Fitting an antibody Fv to the Neisseria ribonuclease P protein

The site on this target, the protein component of Neisseria ribonuclease P, poses a mixed chemical problem. Its strands present hydrophobic side chains and backbone polar groups, with charged residues among and around them. A binder has to cover the greasy patches while satisfying any polar groups it buries.

Target sequence: MQVLQSDINPYGHARLGLVVGKKAAKRANERNYMKRVIREWFRCHKNELPPRDFVVRVKQRFDRSSFTEARRELAQLMLSQKS

Starting Fv: VH: QVQLPESGPRLVKPSETLSLTCSVSGESTSSSITYLTWIRQHPGKGLEWIGNIINHGIKYYSPSLKTRLTISIDTSKNQFYLRLNSATAADTAVYYCARYVLLIDEIHSDFSIEEVWGQGTTVTVSS VL: DIVMTQSPLSLPVTPGEPASISCRSSQSLQNRNGFSMLDWYLQKPGQSPQLLIYLDDIRASGVPDRFSGSGSGTYFTLKISRVEAEDVGVYYCMQTVDYPYTFGQGTKVEIK

Folding the sequences together gives this model.
Amino acid sequence: MQVLQSDINPYGHARLGLVVGKKAAKRANERNYMKRVIREWFRCHKNELPPRDFVVRVKQRFDRSSFTEARRELAQLMLSQKS
Amino acid sequence: QVQLPESGPRLVKPSETLSLTCSVSGESTSSSITYLTWIRQHPGKGLEWIGNIINHGIKYYSPSLKTRLTISIDTSKNQFYLRLNSATAADTAVYYCARYVLLIDEIHSDFSIEEVWGQGTTVTVSS
Amino acid sequence: DIVMTQSPLSLPVTPGEPASISCRSSQSLQNRNGFSMLDWYLQKPGQSPQLLIYLDDIRASGVPDRFSGSGSGTYFTLKISRVEAEDVGVYYCMQTVDYPYTFGQGTKVEIK
Repeated sequence: MQVLQSDINPYGHARLGLVVGKKAAKRANERNYMKRVIREWFRCHKNELPPRDFVVRVKQRFDRSSFTEARRELAQLMLSQKS
Repeated sequence: QVQLPESGPRLVKPSETLSLTCSVSGESTSSSITYLTWIRQHPGKGLEWIGNIINHGIKYYSPSLKTRLTISIDTSKNQFYLRLNSATAADTAVYYCARYVLLIDEIHSDFSIEEVWGQGTTVTVSS
Repeated sequence: DIVMTQSPLSLPVTPGEPASISCRSSQSLQNRNGFSMLDWYLQKPGQSPQLLIYLDDIRASGVPDRFSGSGSGTYFTLKISRVEAEDVGVYYCMQTVDYPYTFGQGTKVEIK
């Protein structure tokens, strides 16, 4: 996964944008699964994030068998951003 | 539709101040971060980034122009300004303003970029 | 400043054929979280520049799928799978990883 942080936003809270295209997964249900996993993680951790816009891009498909690894990677990319 | 007409004097004498205005019209979405940018293009040459303002606050300037350059905004008039002091012939160029908007739909977590450039205005620095 | 070097500087093409433009940077354009901060622009004759590709390989709205971006680190490529007459103009890469943002010198694409 890849993450882009914007500058401080004017909204006072973290916001999430997703890029999950057909290059990551051809089937819509597979793309929707990945979006749901990331969106649920974000909902649970939003208050730990700075008031910036976060763009998360999935380049390689993950599924139920790689769920734990995907969430660990997401946490590292999203929460390691200090300053 | 967003439009960014640039205006200002087309002829500037050496040592004078080059002053341009970009009128920012049209609507922003409610879920956006906005970058207002000045870019110039010298005759027969490529593009040069001059500087920007992010969300009406933070400014960044090209180091080569920084000592002569002021970028500012008047939000009540929706106008974005460029001032370049001590103009020389090397400042002759087409000047563009551009707006880049980072769009987030929080409901669907959709991301996109909207960008619009003005038509450009030619500034000649000559005696 | 990050120097952006494009190749070729002039690219004569025949409609229907593929075209490829490269952009090399003096430093990595990858942010600390894996995004490549490289955009592609087209300036058609007599027009303002327009965004084609952002963040290496994401097409801007309304850009045909014959345009694609790829690359990593310091080397990036814009490809046109089948050139059309309307694709003529000057193509620029631009980095947005560090200030000042810098452009390549441009690639002029024209019909042979």

HC and LC mark the antibody's heavy and light chains, each numbered sequentially, and residues without either label belong to the target. All structures and effects here are computed from models of the interface, not measured. Each design is built on the best one so far, called the reference, and compared with it.

The first mutation is LC R32T, in CDR-L1, where the arginine has no consistent contact with the target. The design is predicted to bind better and becomes the reference. Threonine makes no lasting contact either, and neighboring LC N33 loses its packing on L77. The contacts do not explain the gain, though shedding a positive charge may help against a basic target.

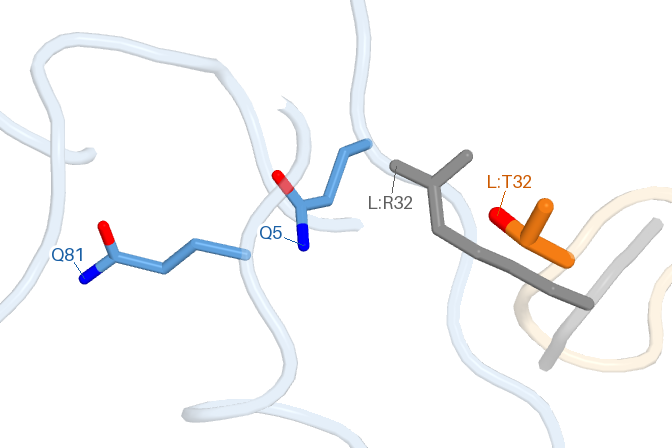
LC R32T near target Q5 and Q81, with the old side chain gray, the new one orange and target residues blue. Throughout, dashed lines are the polar contacts of just the one model drawn; only those that persist from model to model count as bonds in the text.

HC S30T and LC L55I are tried together. The CDR-H1 serine hydrogen-bonds to Y11 through its backbone, and the CDR-L2 leucine packs against L4. The pair is expected to reduce affinity. Threonine keeps the Y11 bond, but isoleucine leaves L4 and only grazes R57, while LC G69 gains a backbone bond to K23. HC I33 loses N9 and D53, and HC Y35 its bond to D7. Either newly beta-branched side chain could be shifting the fit.

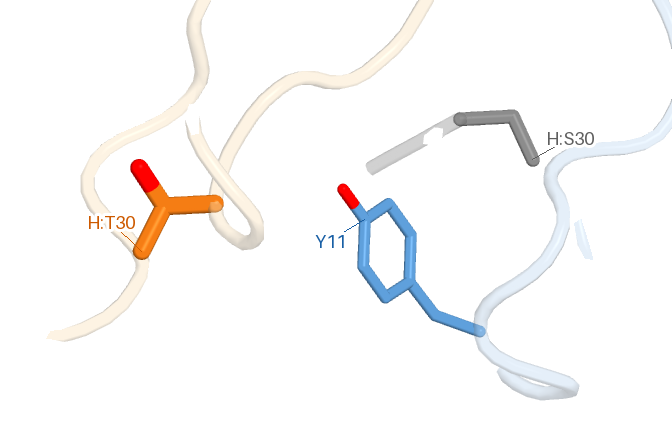
HC S30T beside target Y11, with the old binder laid onto the new pose.

The next design combines HC F111Y with LC N33L. The CDR-H3 phenylalanine lies on G17, V19 and V55, while the asparagine packs against V3 and pairs with it backbone to backbone. This design is predicted to bind far worse. It yields no reliable pose, so there are no new contacts to interpret, and this result alone cannot divide the loss between the mutations.

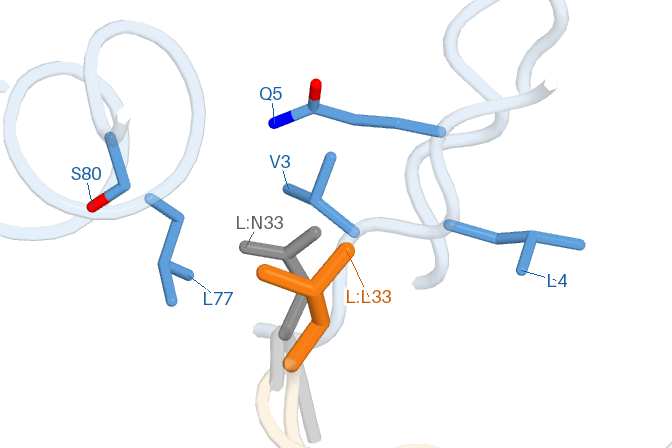
LC N33L with target V3, L4, Q5, L77 and S80.

HC F111Y is then made alone, adding a hydroxyl to the ring that covers G17, V19 and V55. Affinity is expected to fall. Tyrosine keeps that packing and adds a backbone bond to L18, and HC D110 gains a salt bridge to K35, although HC E106 stops packing on R15. The hydroxyl may be costly to bury on a hydrophobic patch. The milder loss here suggests that LC N33L contributed to the previous one.

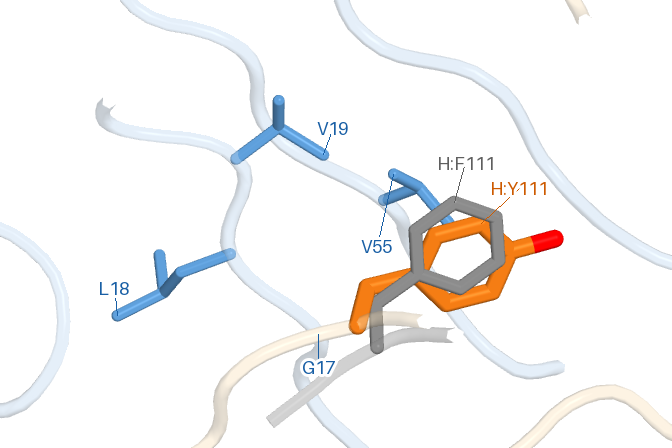
HC F111Y with target G17, L18, V19 and V55.

LC G34H adds a side chain to a CDR-L1 glycine whose backbone hydrogen-bonds to Q2. Predicted binding is about the same, so the reference stays. Histidine preserves the bond and adds no contact, suggesting that its ring is tolerated but finds nothing useful to do.

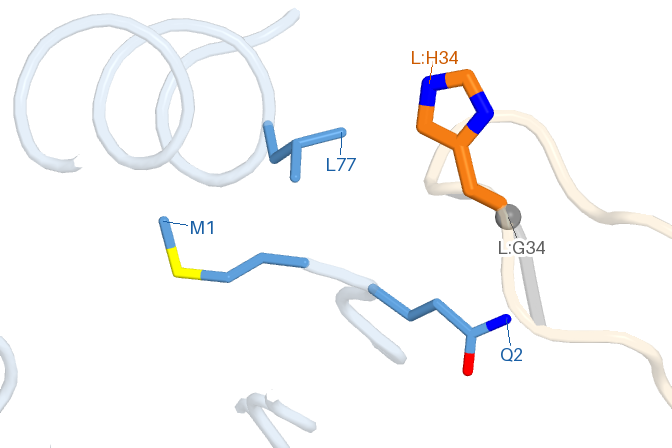
LC G34H with target M1, Q2 and L77.

In CDR-H1, HC S31I replaces a serine that reaches Y11 through a backbone hydrogen bond. The model predicts worse binding. Isoleucine retains the bond, but HC S32 loses its own to Y11, and HC I33 comes away from N9 and D53. The bulkier residue probably displaces its neighbors in the loop.

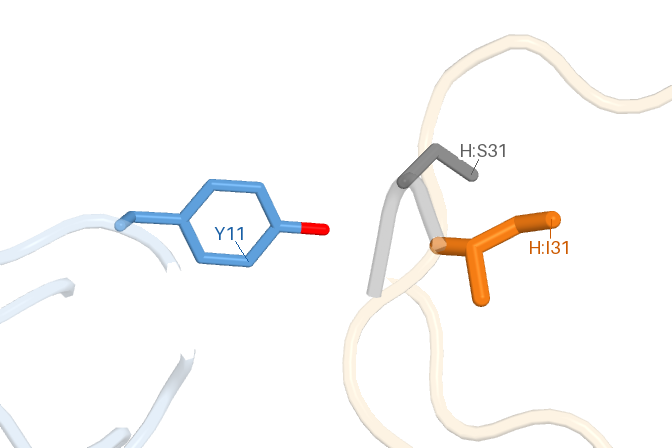
HC S31I beside target Y11.

HC I104Q changes a CDR-H3 isoleucine that packs against R15, L16, G17 and D53. It is expected to reduce affinity sharply, and the complex can no longer be modelled with confidence. The isoleucine probably serves as a hydrophobic anchor on the strands, a role that suits a flexible, polar amide poorly.

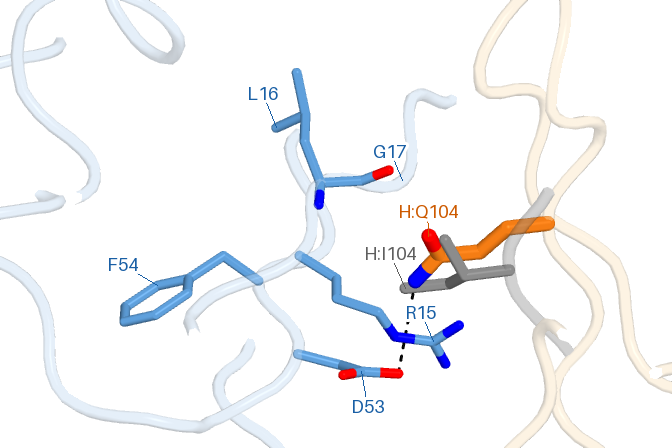
HC I104Q with target R15, L16, G17, D53 and F54.

HC S109M alters a CDR-H3 serine that pairs with the L18 backbone, hydrogen-bonds to R39 and packs against both residues and L16. The design is predicted to bind worse. Methionine keeps the backbone pairing and reaches F42, but gives up the R39 bond and the L18 packing. Farther off, CDR-H1 loses contacts with Y11, D53 and D7. The long side chain may be prying the partners out of alignment.

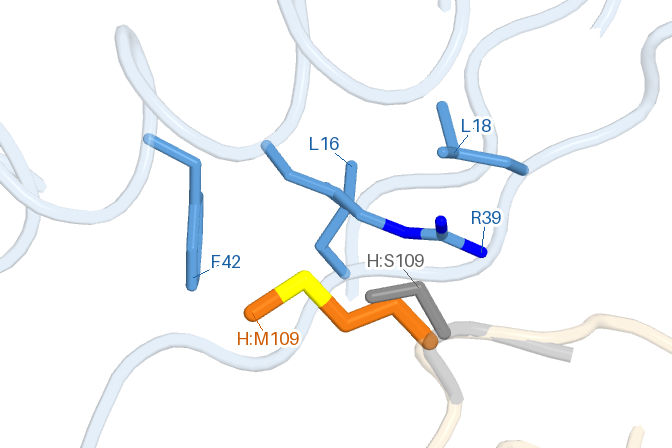
HC S109M with target L16, L18, R39 and F42.

Also in CDR-H3, HC E106P replaces a glutamate that hydrogen-bonds to H13 and both packs and forms a salt bridge with R15. The mutation is expected to enhance affinity and is carried forward. Proline has no stable target contact, yet HC F111 gains a backbone bond to L18, HC D110 a salt bridge to K35, and HC N55 packing on P10. By restricting the backbone, proline may settle the loop into a shape worth more than the glutamate's contacts.

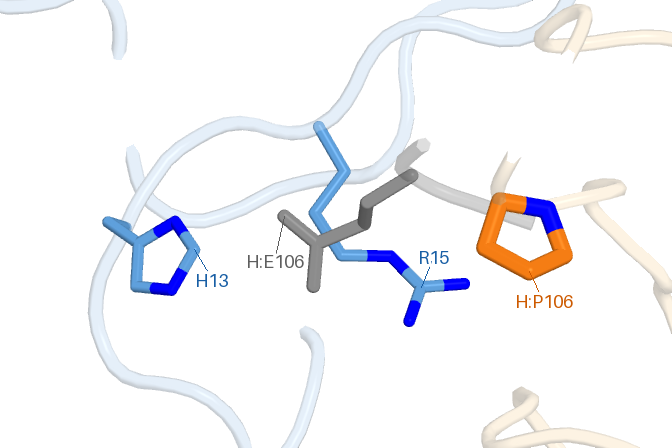
HC E106P with target H13 and R15.

LC G34S returns to the glycine whose backbone bonds to Q2. This design is predicted to bind better and becomes the reference. The Q2 bond persists, while LC N33 loses its packing on V3 and a hydrogen bond to Q81, so the contacts offer no explanation. Since histidine was neutral in an earlier reference, simply replacing glycine may not be enough, and serine's small polar side chain may matter.

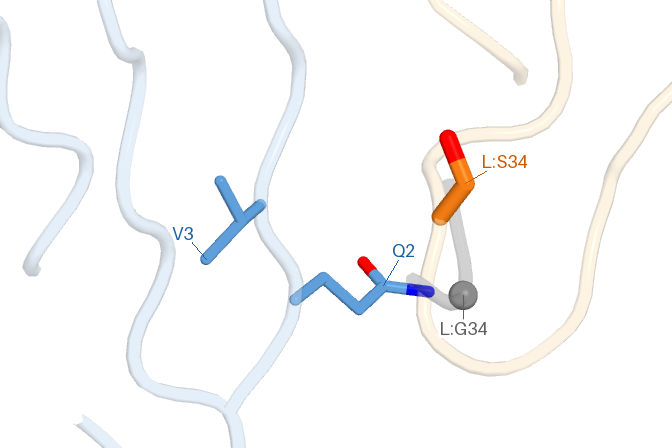
LC G34S with target Q2 and V3.

HC L103T changes a CDR-H3 leucine with no persistent target contact. Reduced affinity is expected. Threonine does not engage the target either, leaving no direct cause visible. The leucine might support the loop next to HC I104.

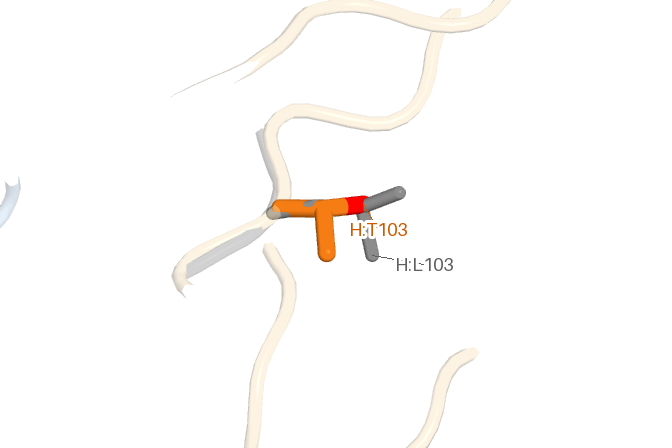
HC L103T, with no target residue close enough to be drawn.

HC F111Y is now paired with LC F35P. The HC ring covers G17, V19 and V55, with its backbone bonded to L18, and the CDR-L1 ring spans Q2, V3, L4, V55 and R57. The combination is predicted to bind worse. Tyrosine retains its position's contacts, whereas proline reaches only Q2 and L4. Lost aromatic coverage plausibly hurts, but tyrosine was unfavorable alone, so proline's share is uncertain.

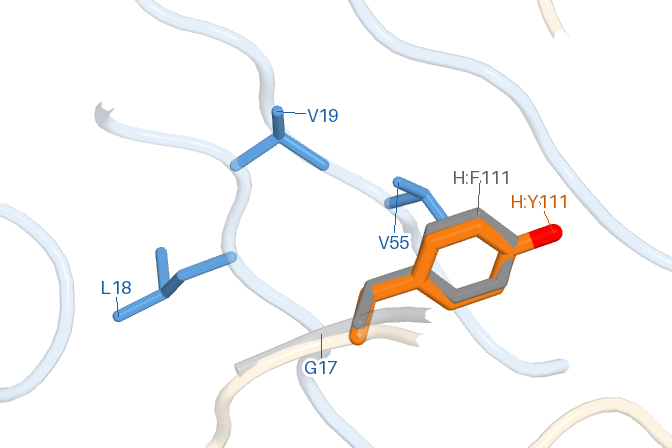
HC F111Y, made alongside LC F35P, with target G17, L18, V19 and V55.

HC I33R puts a charge where a CDR-H1 isoleucine packs against N9 and D53. It is expected to lower affinity. Arginine turns to D7, forming a salt bridge, and hydrogen-bonds to the I8 backbone. However, the original packing disappears, HC Y35 loses its bond to D7, and CDR-L1 loses packing on L77 and V55. The new ion pair appears to compete with an existing interaction without repaying the loss.

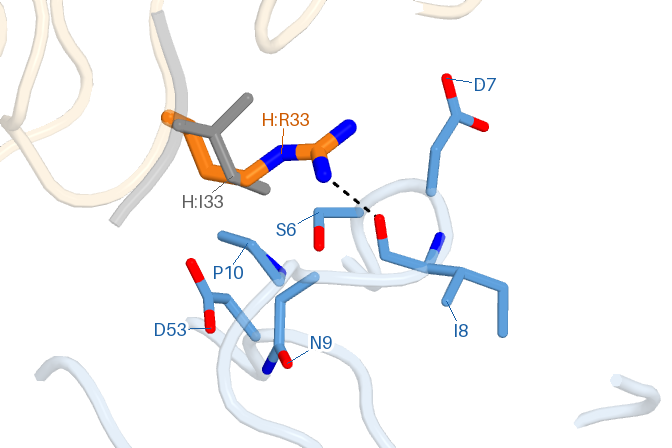
HC I33R with target S6, D7, I8, N9, P10 and D53.

In CDR-L2, LC I58T replaces an isoleucine resting on V19. Worse binding is predicted. Threonine leaves V19 and merely brushes R57. LC N33 regains V3, but CDR-L1 loses L77 and V55, and HC I107 loses a backbone bond to R39. A shorter, more polar residue seems unable to cover the valine.

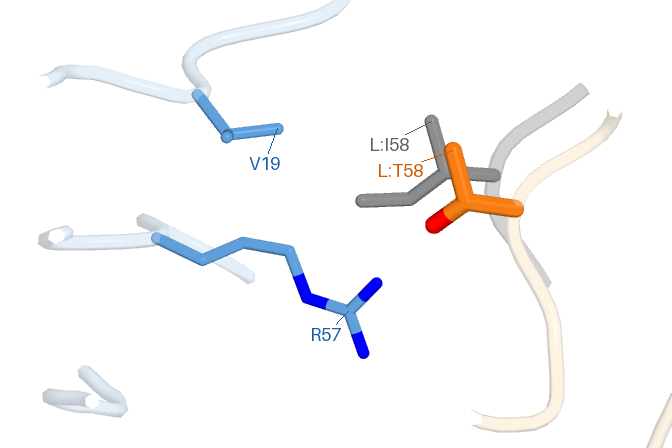
LC I58T with target V19 and R57.

HC H108T and LC M37L come together. The CDR-H3 histidine makes only glancing contact with L18 and R39, and the CDR-L1 methionine packs against L4. The pair is expected to enhance affinity, and both enter the reference. The threonine's backbone hydrogen-bonds to R39, while leucine touches L4 only lightly. The new bond is a plausible contributor, but neither mutation is tested alone.

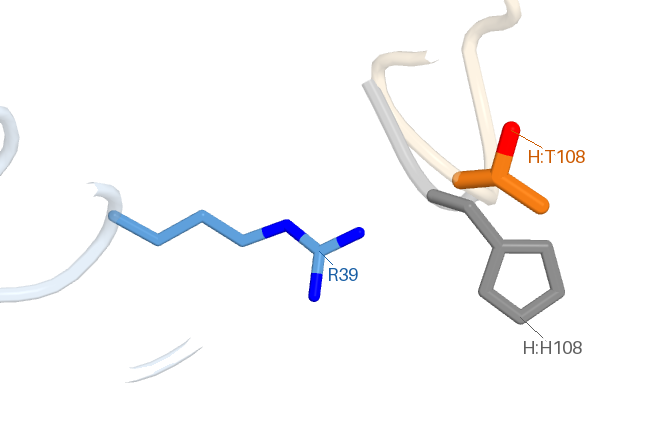
HC H108T beside target R39.

HC D110L swaps out the CDR-H3 aspartate that forms a salt bridge with K35. The design is predicted to bind worse. Leucine only skims L18 and K35, apparently giving up charge complementarity for very little packing.

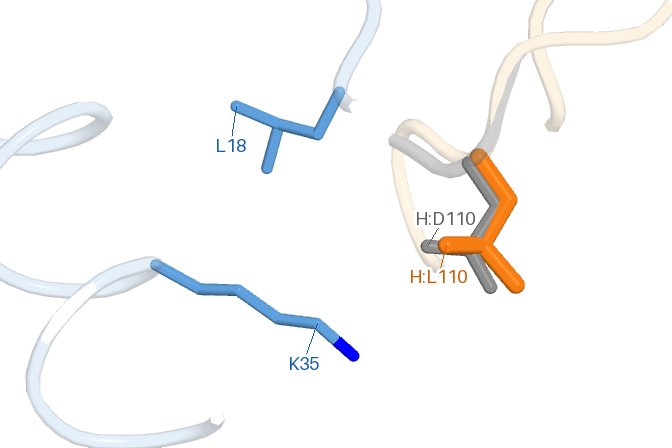
HC D110L with target L18 and K35.

Another design joins HC F111Y to LC D57S. The phenylalanine still covers G17, V19 and V55 and pairs with the L18 backbone, while the CDR-L2 aspartate forms a salt bridge with target R57. A large reduction in affinity is expected. Tyrosine preserves the contacts, and serine holds R57 with just a hydrogen bond. Losing the ion pair probably compounds the cost of tyrosine, though LC D57S is not tested separately.

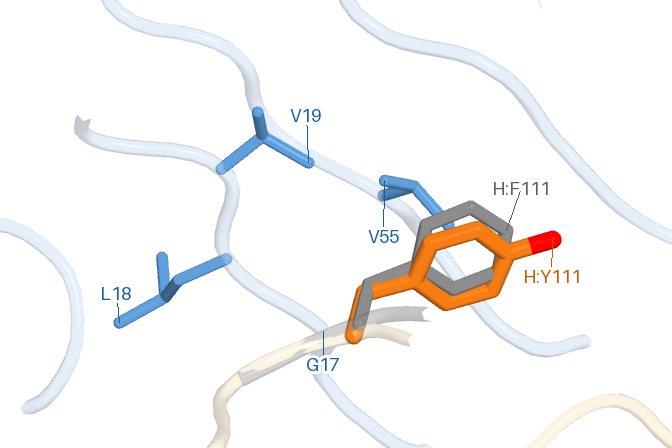
HC F111Y, made alongside LC D57S, with target G17, L18, V19 and V55.

The best design overall carries HC E106P and H108T with LC R32T, G34S and M37L. It has a confidently modelled interface and is predicted to bind far better than the starting Fv.

Final Fv: VH: QVQLPESGPRLVKPSETLSLTCSVSGESTSSSITYLTWIRQHPGKGLEWIGNIINHGIKYYSPSLKTRLTISIDTSKNQFYLRLNSATAADTAVYYCARYVLLIDPITSDFSIEEVWGQGTTVTVSS VL: DIVMTQSPLSLPVTPGEPASISCRSSQSLQNTNSFSLLDWYLQKPGQSPQLLIYLDDIRASGVPDRFSGSGSGTYFTLKISRVEAEDVGVYYCMQTVDYPYTFGQGTKVEIK

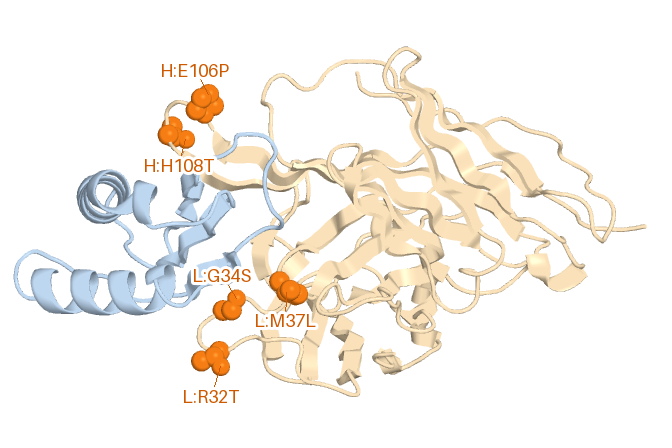
The final complex, with the target pale blue, the binder pale orange and side chains that differ from the start as orange spheres.

The predictions favor a binder that covers this target's strands with hydrophobic side chains: isoleucine at HC 104 over R15 to G17, phenylalanine at HC 111 over G17, V19 and V55, and isoleucines at HC 33 and LC 58. LC F35 and L55 cover the L4 region, although their replacements are tested only in pairs. Around this core, the models favor a small hydrogen-bonding serine at HC 109 for R39 and acidic residues facing K35 and R57, with clearer evidence for HC D110 than for LC D57. Backbone bonds to L18, V3, Q2 and Y11 complete the fit.

The predicted gains come from loop positions beside these anchors, with proline at HC 106 and small polar residues at LC 32 and 34. The predictions argue against adding polar groups to the hydrophobic anchors, adding bulk at HC 31 or 109, and trading established packing for a new salt bridge.